# Designing a minibinder for a Proteinivorax cell wall hydrolase

The target is a cell wall hydrolase from Proteinivorax: MNTMGLKSVLKKLHKADKIPNTKSKETKVKKEITKKEPKPKKEKKKPENLIEKLKLDGNDIDMIAKMVMAEAEGECFKGKVAVANVIISRVESDLFPNTVKEVIFQKGQFEPILNGRYFKVEPNGECKKAVKEALQGNWAVPKGTYFFLNEAKVGLPNFFKEREFVVKIDNHSFYA

The starting binder is: QNYYEGRPFKSNADAILWMYEHLGREYTREDYARIVVVNYRNGNLSEEEFEEIAERLGLSEEELERAADRYLAEQQ

Folding the sequences together gives this model.
């Protein structure tokens, strides 16, 4: 009689209002933080093909793009690249699982997995472009940057107080 | 260079089933019950997909009911 019991659960979930309001309202009140510097600084970079290095497939790339969309839809392009950089850094690190699927689905690591946002979004063109740029070896944050949060939204948990602050890009603060 | 062959998951249900098949010991049964409940409530799973995942993962009515009750209580 499992089917009958599941109907009861489905009915319970249906009659309650849908989750109305997770606050993910991105209000772009920009603060120019480090734009004062005149710099023609084009970083000389060697091409890095992280797709080949990490043996990523199309599903892996799509998953990274979905997570970038879920976490950084309203962030500037560099901020999107930085989120992709964090995921890639984890895949490369002995401190984390070494496949994209395991990193993205790792319990407790990306809130959009448990709150359902990851499963709801489709990556847009900007997110896909940011992921492609990250996979070509463009690092908006250094390798070994493993964490980020929107401190204005969630405060600064004790875990982050013990980590090394790297940089703030748009609304996200990044930590090693 | 070898262009990757993998394709995106066909559906949210396929992704959740993949998680169970490959990450089962990282997530508890309670975690999976919550994932299924949240995604159904959010419109990410159809009723049929909810039932299919519950059956394939062997999630009992009691497990799903506890997850639903806990989740709904958090929404108040």

All structures and binding changes described here are computed predictions, not measurements.

1. Binder Gln1 has no steady target contact, while Glu65 in helix 4 forms a salt bridge with target Lys12. Are Q1Y and E65I together predicted to raise, lower or preserve binding? They preserve it, and the starting design stays. Tyr1 reaches target Ile51 and Ile65 meets target Val9, so new nonpolar contacts may offset the lost salt bridge.

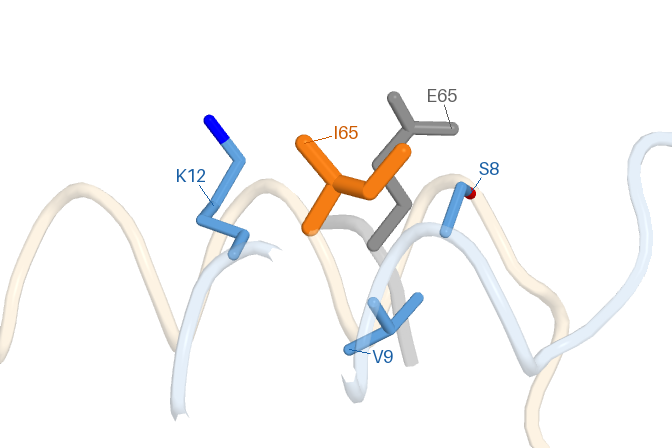
E65I is shown with the old side chain in gray, the new one in orange, and target Ser8, Val9 and Lys12 in blue. In every panel, a dashed line is a polar contact in that particular model; the description keeps to bonds found in a majority of the models.

2. In binder helix 1, Asn12 rests against target Phe119 and hydrogen-bonds to its backbone; in helix 4, Leu72 lies against target Lys12 and Leu13. Which is predicted to bind more tightly, the variant with N12E and L72F or the starting design? The starting design, by far. The variant cannot be placed reliably on the target, so its contacts offer no explanation.

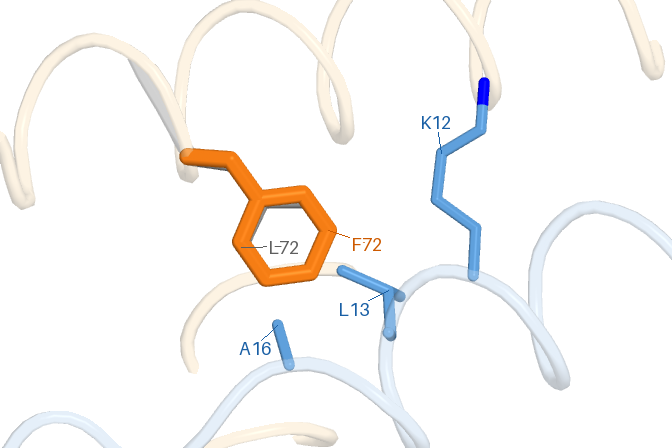
L72F is shown near target Lys12, Leu13 and Ala16, with the variant laid onto the earlier design's pose.

3. L72A alone shortens the binder side chain touching target Lys12 and Leu13. Where does this variant stand in predicted binding? Level with the starting design, which is retained. Ala72 makes no steady contact, while binder Tyr40 gains a hydrogen bond to target His14. The leucine's packing appears dispensable.

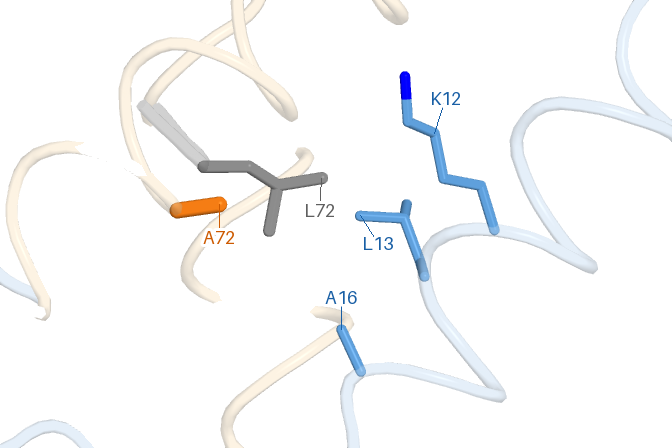
L72A is shown with target Lys12, Leu13 and Ala16.

4. N12D puts an acid in place of the binder amide that bonds to the backbone of target Phe119. Would it hurt binding? Yes, it is predicted to. Asp12 still touches Phe119 but loses the hydrogen bond, and binder Asn44 loses its bond to target Gly116. Asparagine can donate a hydrogen bond to a backbone carbonyl and a carboxylate cannot, which may also bear on the earlier N12E variant.

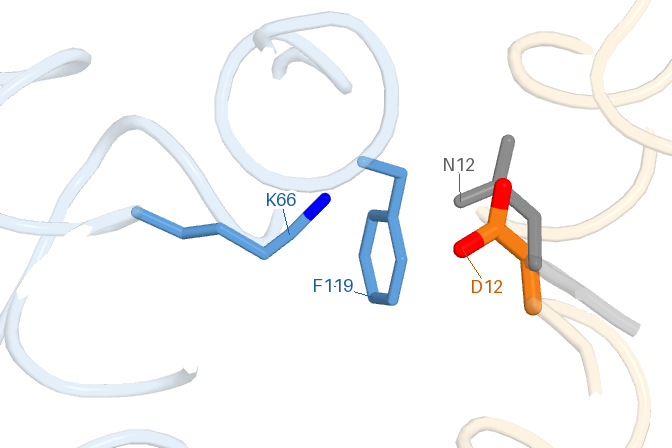
N12D is shown with target Lys66 and Phe119.

5. Binder loop residue Arg7 only grazes target Asn59, and Glu26 in helix 1 brushes target Gln106 and Lys107. Do R7N and E26F raise, lower or preserve predicted binding? They lower it sharply. Asn7 and Phe26 remain at the fringe of the interface, and the small contact shifts elsewhere do not explain so large a drop.

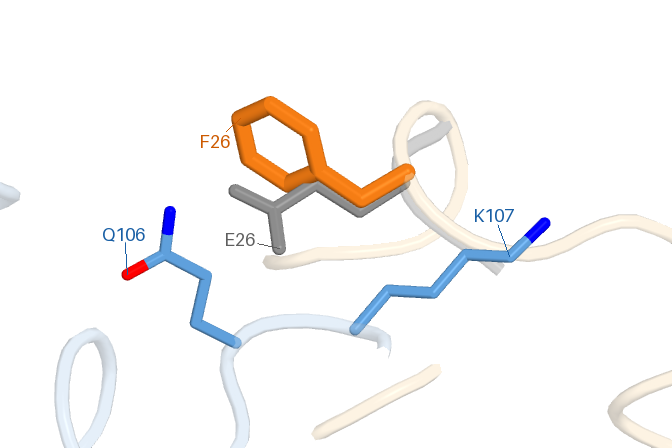
E26F is shown with target Gln106 and Lys107.

6. Tyr4, in the binder's opening loop, lies against target Ile51 and Ile61. Which is expected to bind more tightly, the Y4Q variant or the starting design? The variant, which becomes the best design so far. Gln4 leaves both isoleucines and only skims target Asp57. A polar side chain may suit an exposed loop, but the contacts do not account for the gain.

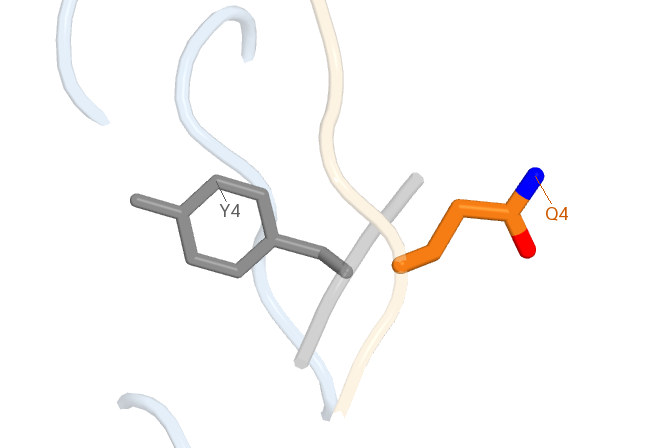
Y4Q is shown with the old binder laid onto the new pose and no target residue close enough to draw.

7. Binder Glu26 hydrogen-bonds through its backbone to target Lys107. Arg41 in helix 2 bonds to the backbone of target Leu13 and presses against Leu13 and Lys15. Where do E26Q and R41Y put predicted binding relative to the best design so far? Ahead, and both are carried forward. Gln26 keeps its bond and adds one to the Lys107 backbone, while Tyr41 lies over target Leu13, Ala16 and Asp17. The added bond, the aromatic packing or relief of charge repulsion with Lys15 could each help; neither substitution is tested alone.

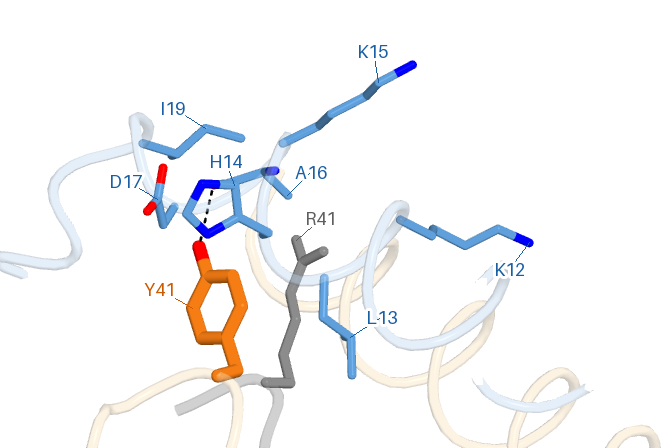
R41Y is shown with target Lys12 through Asp17, and Ile19.

8. Binder Asn39 in helix 2 touches target Phe119, and Glu51 in helix 3 sits against target Leu6 and Leu10. Would N39V with E51Y hurt binding? No real effect is predicted, and neither is kept. Val39 and Tyr51 hold the same partners, suggesting some tolerance for side chains that maintain the packing.

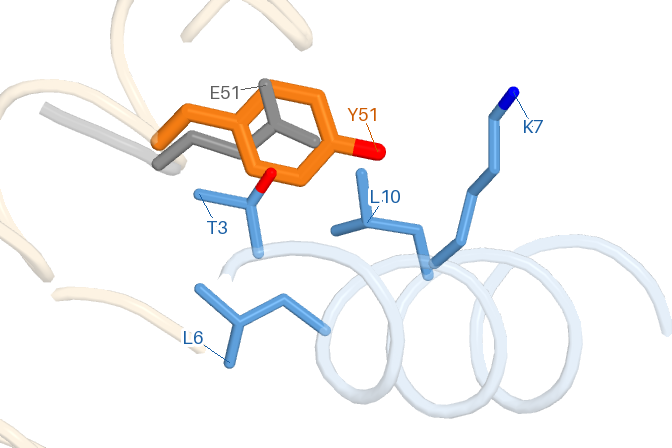
E51Y is shown with target Thr3, Leu6, Lys7 and Leu10.

9. Arg34 in binder helix 2 makes only glancing contact with target Leu114. Does R34V raise, lower or preserve modelled binding? It lowers it greatly. Val34 has no steady target contact, but that small loss hardly explains the result. One possibility is that valine, branched close to the backbone, supports the helix less well.

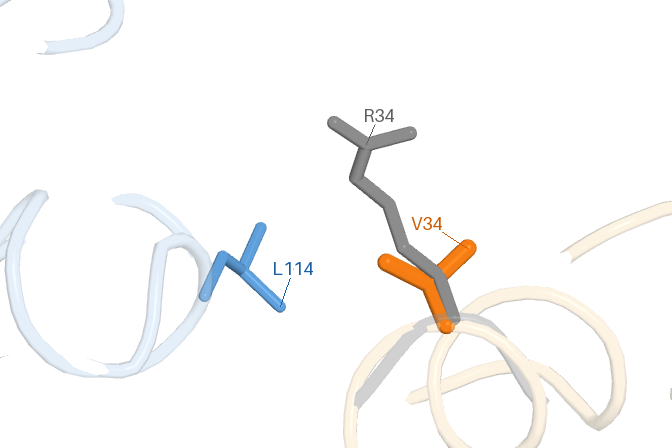
R34V is shown with target Leu114.

10. Binder Glu51 rests on target Leu6 and Leu10, and Leu64 in helix 4 on target Val9. Which is predicted to bind more tightly, the variant with E51K and L64K or the best design so far? The best design so far. Lys51 merely grazes target Thr3, Lys64 scarcely reaches Val9, and binder Tyr40 and Glu47 also lose packing. Lysines probably suit this hydrophobic face of the target helix poorly, though their separate effects are unknown.

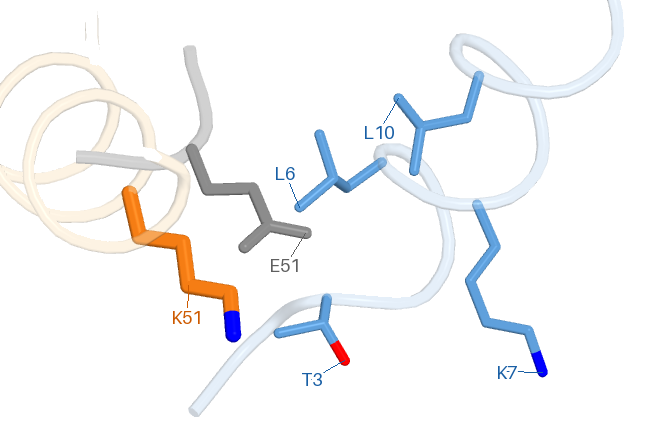
E51K is shown with target Thr3, Leu6, Lys7 and Leu10.

11. Val38 in binder helix 2 touches target Asn115. Asn44, in the following loop, bonds to the backbone of target Gly116 and lies against Phe119 and Lys120. Where does a variant with V38A and N44L stand in predicted binding? Far behind the best design so far. Ala38 hardly reaches the target, Leu44 keeps the packing without the hydrogen bond, and binder Asn12 loses its bond to Phe119. Both the missing bonds and the smaller side chain at 38 may contribute.

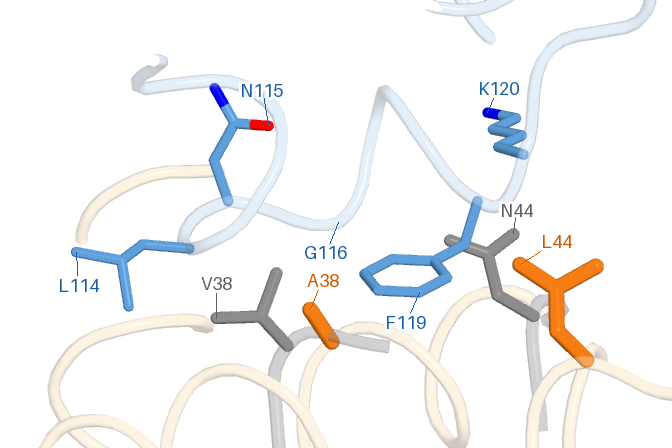
N44L and V38A are shown with target Leu114, Asn115, Gly116, Phe119 and Lys120.

12. Binder Arg34 brushes target Leu114, while Glu47 in helix 3 touches target Leu10 and forms a salt bridge with Lys7. Would R34K with E47R hurt binding? No, predicted binding is about the same, and the pair is not adopted. Lys34 still brushes Leu114, and Arg47 retains the Leu10 contact without the salt bridge. That bridge seems optional, and lysine may supply the length, charge or helix preference that valine lacks at 34.

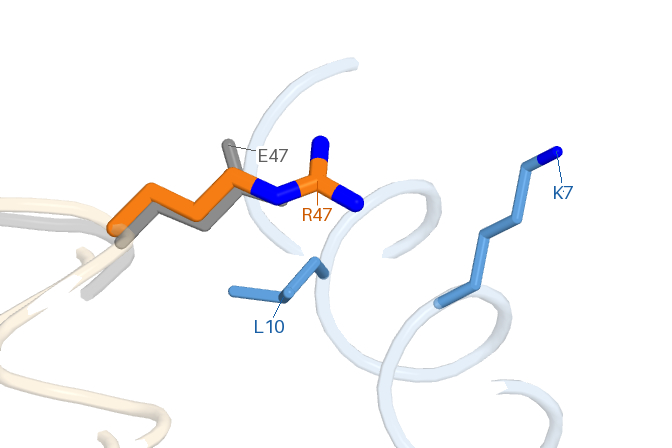
E47R is shown with target Lys7 and Leu10.

13. In binder helix 2, Asn39 rests on target Phe119 and Asn42 just reaches target Lys120. Are N39E and N42D expected to raise, lower or preserve binding? They lower it severely. No reliable bound arrangement emerges, so the cause is uncertain. Together with the position 12 variants, this suggests that acids are poorly tolerated around Phe119, despite the neighboring lysine.

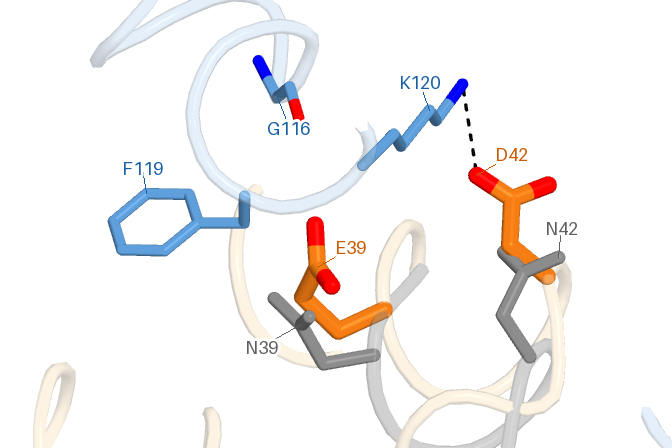
N42D and N39E are shown with target Gly116, Phe119 and Lys120.

14. Tyr32 in binder helix 2 has no steady target contact, and Asn42 only skims target Lys120. Which is modelled to bind more tightly, the variant with Y32F and N42Q or the best design so far? The variant, and both substitutions are carried forward. Phe32 also lacks steady contact, but Gln42 bonds to the backbone of target Asn115, lies against Gly116 and bonds through its own backbone to Lys120. Asn42 has similar bonds in the starting design, so the longer amide may restore them, although Y32F could contribute too.

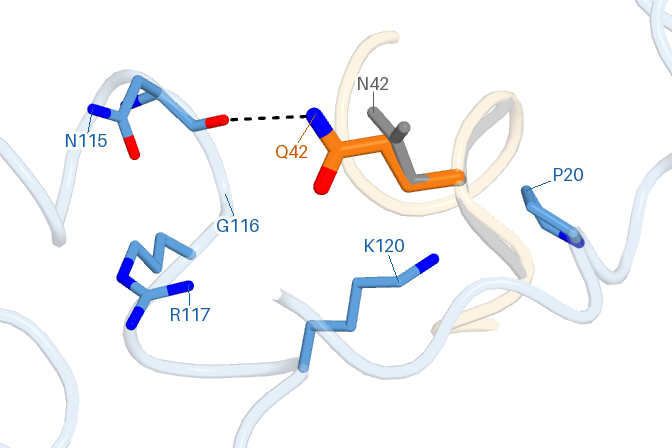
N42Q is shown with target Pro20, Asn115, Gly116, Arg117 and Lys120.

15. Binder Asn44 still bonds to the backbone of target Gly116 and touches Phe119 and Lys120. Where does N44F stand in predicted binding? Far behind the best design so far. Phe44 retains only the Lys120 contact, and binder Ile16, Val38 and Tyr41 lose packing, despite some gains elsewhere. Neither phenylalanine nor leucine can supply the amide's hydrogen bond, a likely reason both variants fare poorly.

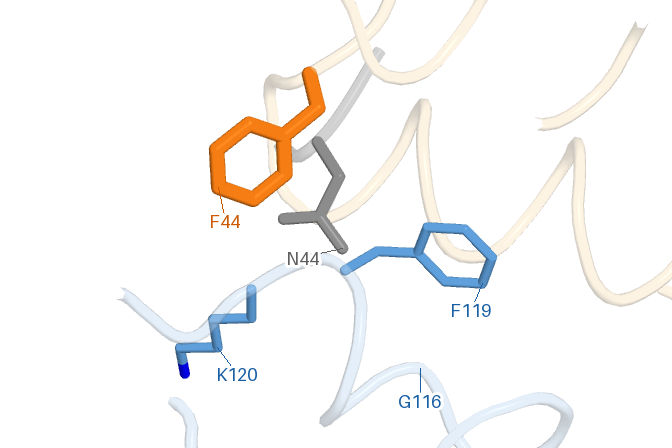
N44F is shown with target Gly116, Phe119 and Lys120.

16. Asp31 in binder helix 2 forms a salt bridge with target Lys107. Would D31Y hurt binding? Yes, it is predicted to, and it is not kept. Tyr31 lies against target Lys107 and Leu114, but binder Gln26 loses a bond to Lys107 and Ile35 loses contact with Leu114. The ring's packing apparently does not repay the loss of the charge pair and its neighboring contacts.

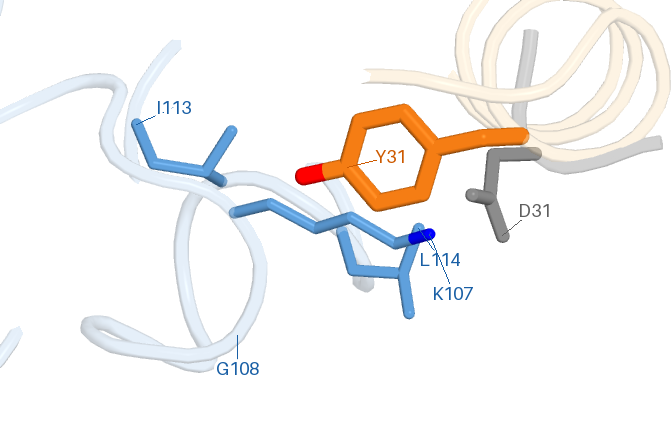
D31Y is shown with target Lys107, Gly108, Ile113 and Leu114.

The best design overall carries Y4Q, E26Q, Y32F, R41Y and N42Q, and is predicted to bind far better than the start, with a confidently modelled interface: QNYQEGRPFKSNADAILWMYEHLGRQYTREDFARIVVVNYYQGNLSEEEFEEIAERLGLSEEELERAADRYLAEQQ

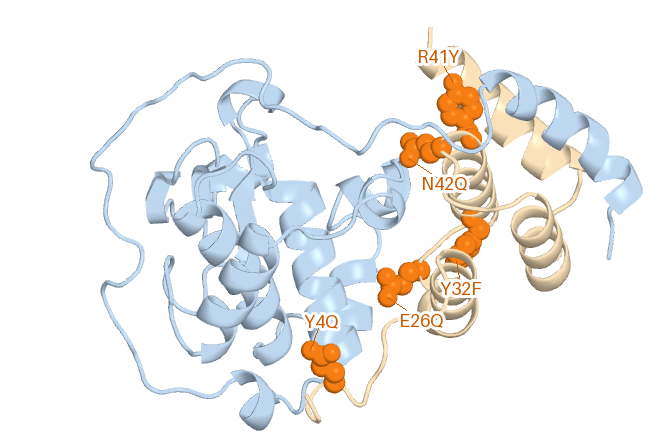
The final complex shows the target in pale blue and the binder in pale orange, with side chains that differ from the start as orange spheres.

The predictions favor a binder that covers the target's hydrophobic patches and hydrogen-bonds to the backbone beside them. Binder Phe9, Trp18, Met19 and Leu23 gather around target Phe105, while binder Ile16 and Ile35 cover target Phe119 and Leu114, though no variant tests these positions. Along the target helix bearing Leu6, Val9, Leu10 and Leu13, the favored design presents nonpolar or aromatic side chains, including Val37, Tyr40, Tyr41, Phe50 and Leu64.

For the target backbone from Asn115 to Phe119, the predictions favor neutral amides on the binder: Asn12, Gln42 and Asn44. At target Lys107 they favor an acid at binder position 31, accompanied by Gln26. They also prefer glutamine to tyrosine at binder position 4, and arginine or lysine to valine at 34, for reasons the contacts leave open. Binder positions 47, 65 and 72 appear to allow some change.

The predictions argue against an acid at binder position 12, bulky hydrophobic residues at 44 and tyrosine at 31. Less certainly, because the substitutions come in pairs, they also disfavor acids at 39 and 42, lysines at 51 and 64, and R7N combined with E26F.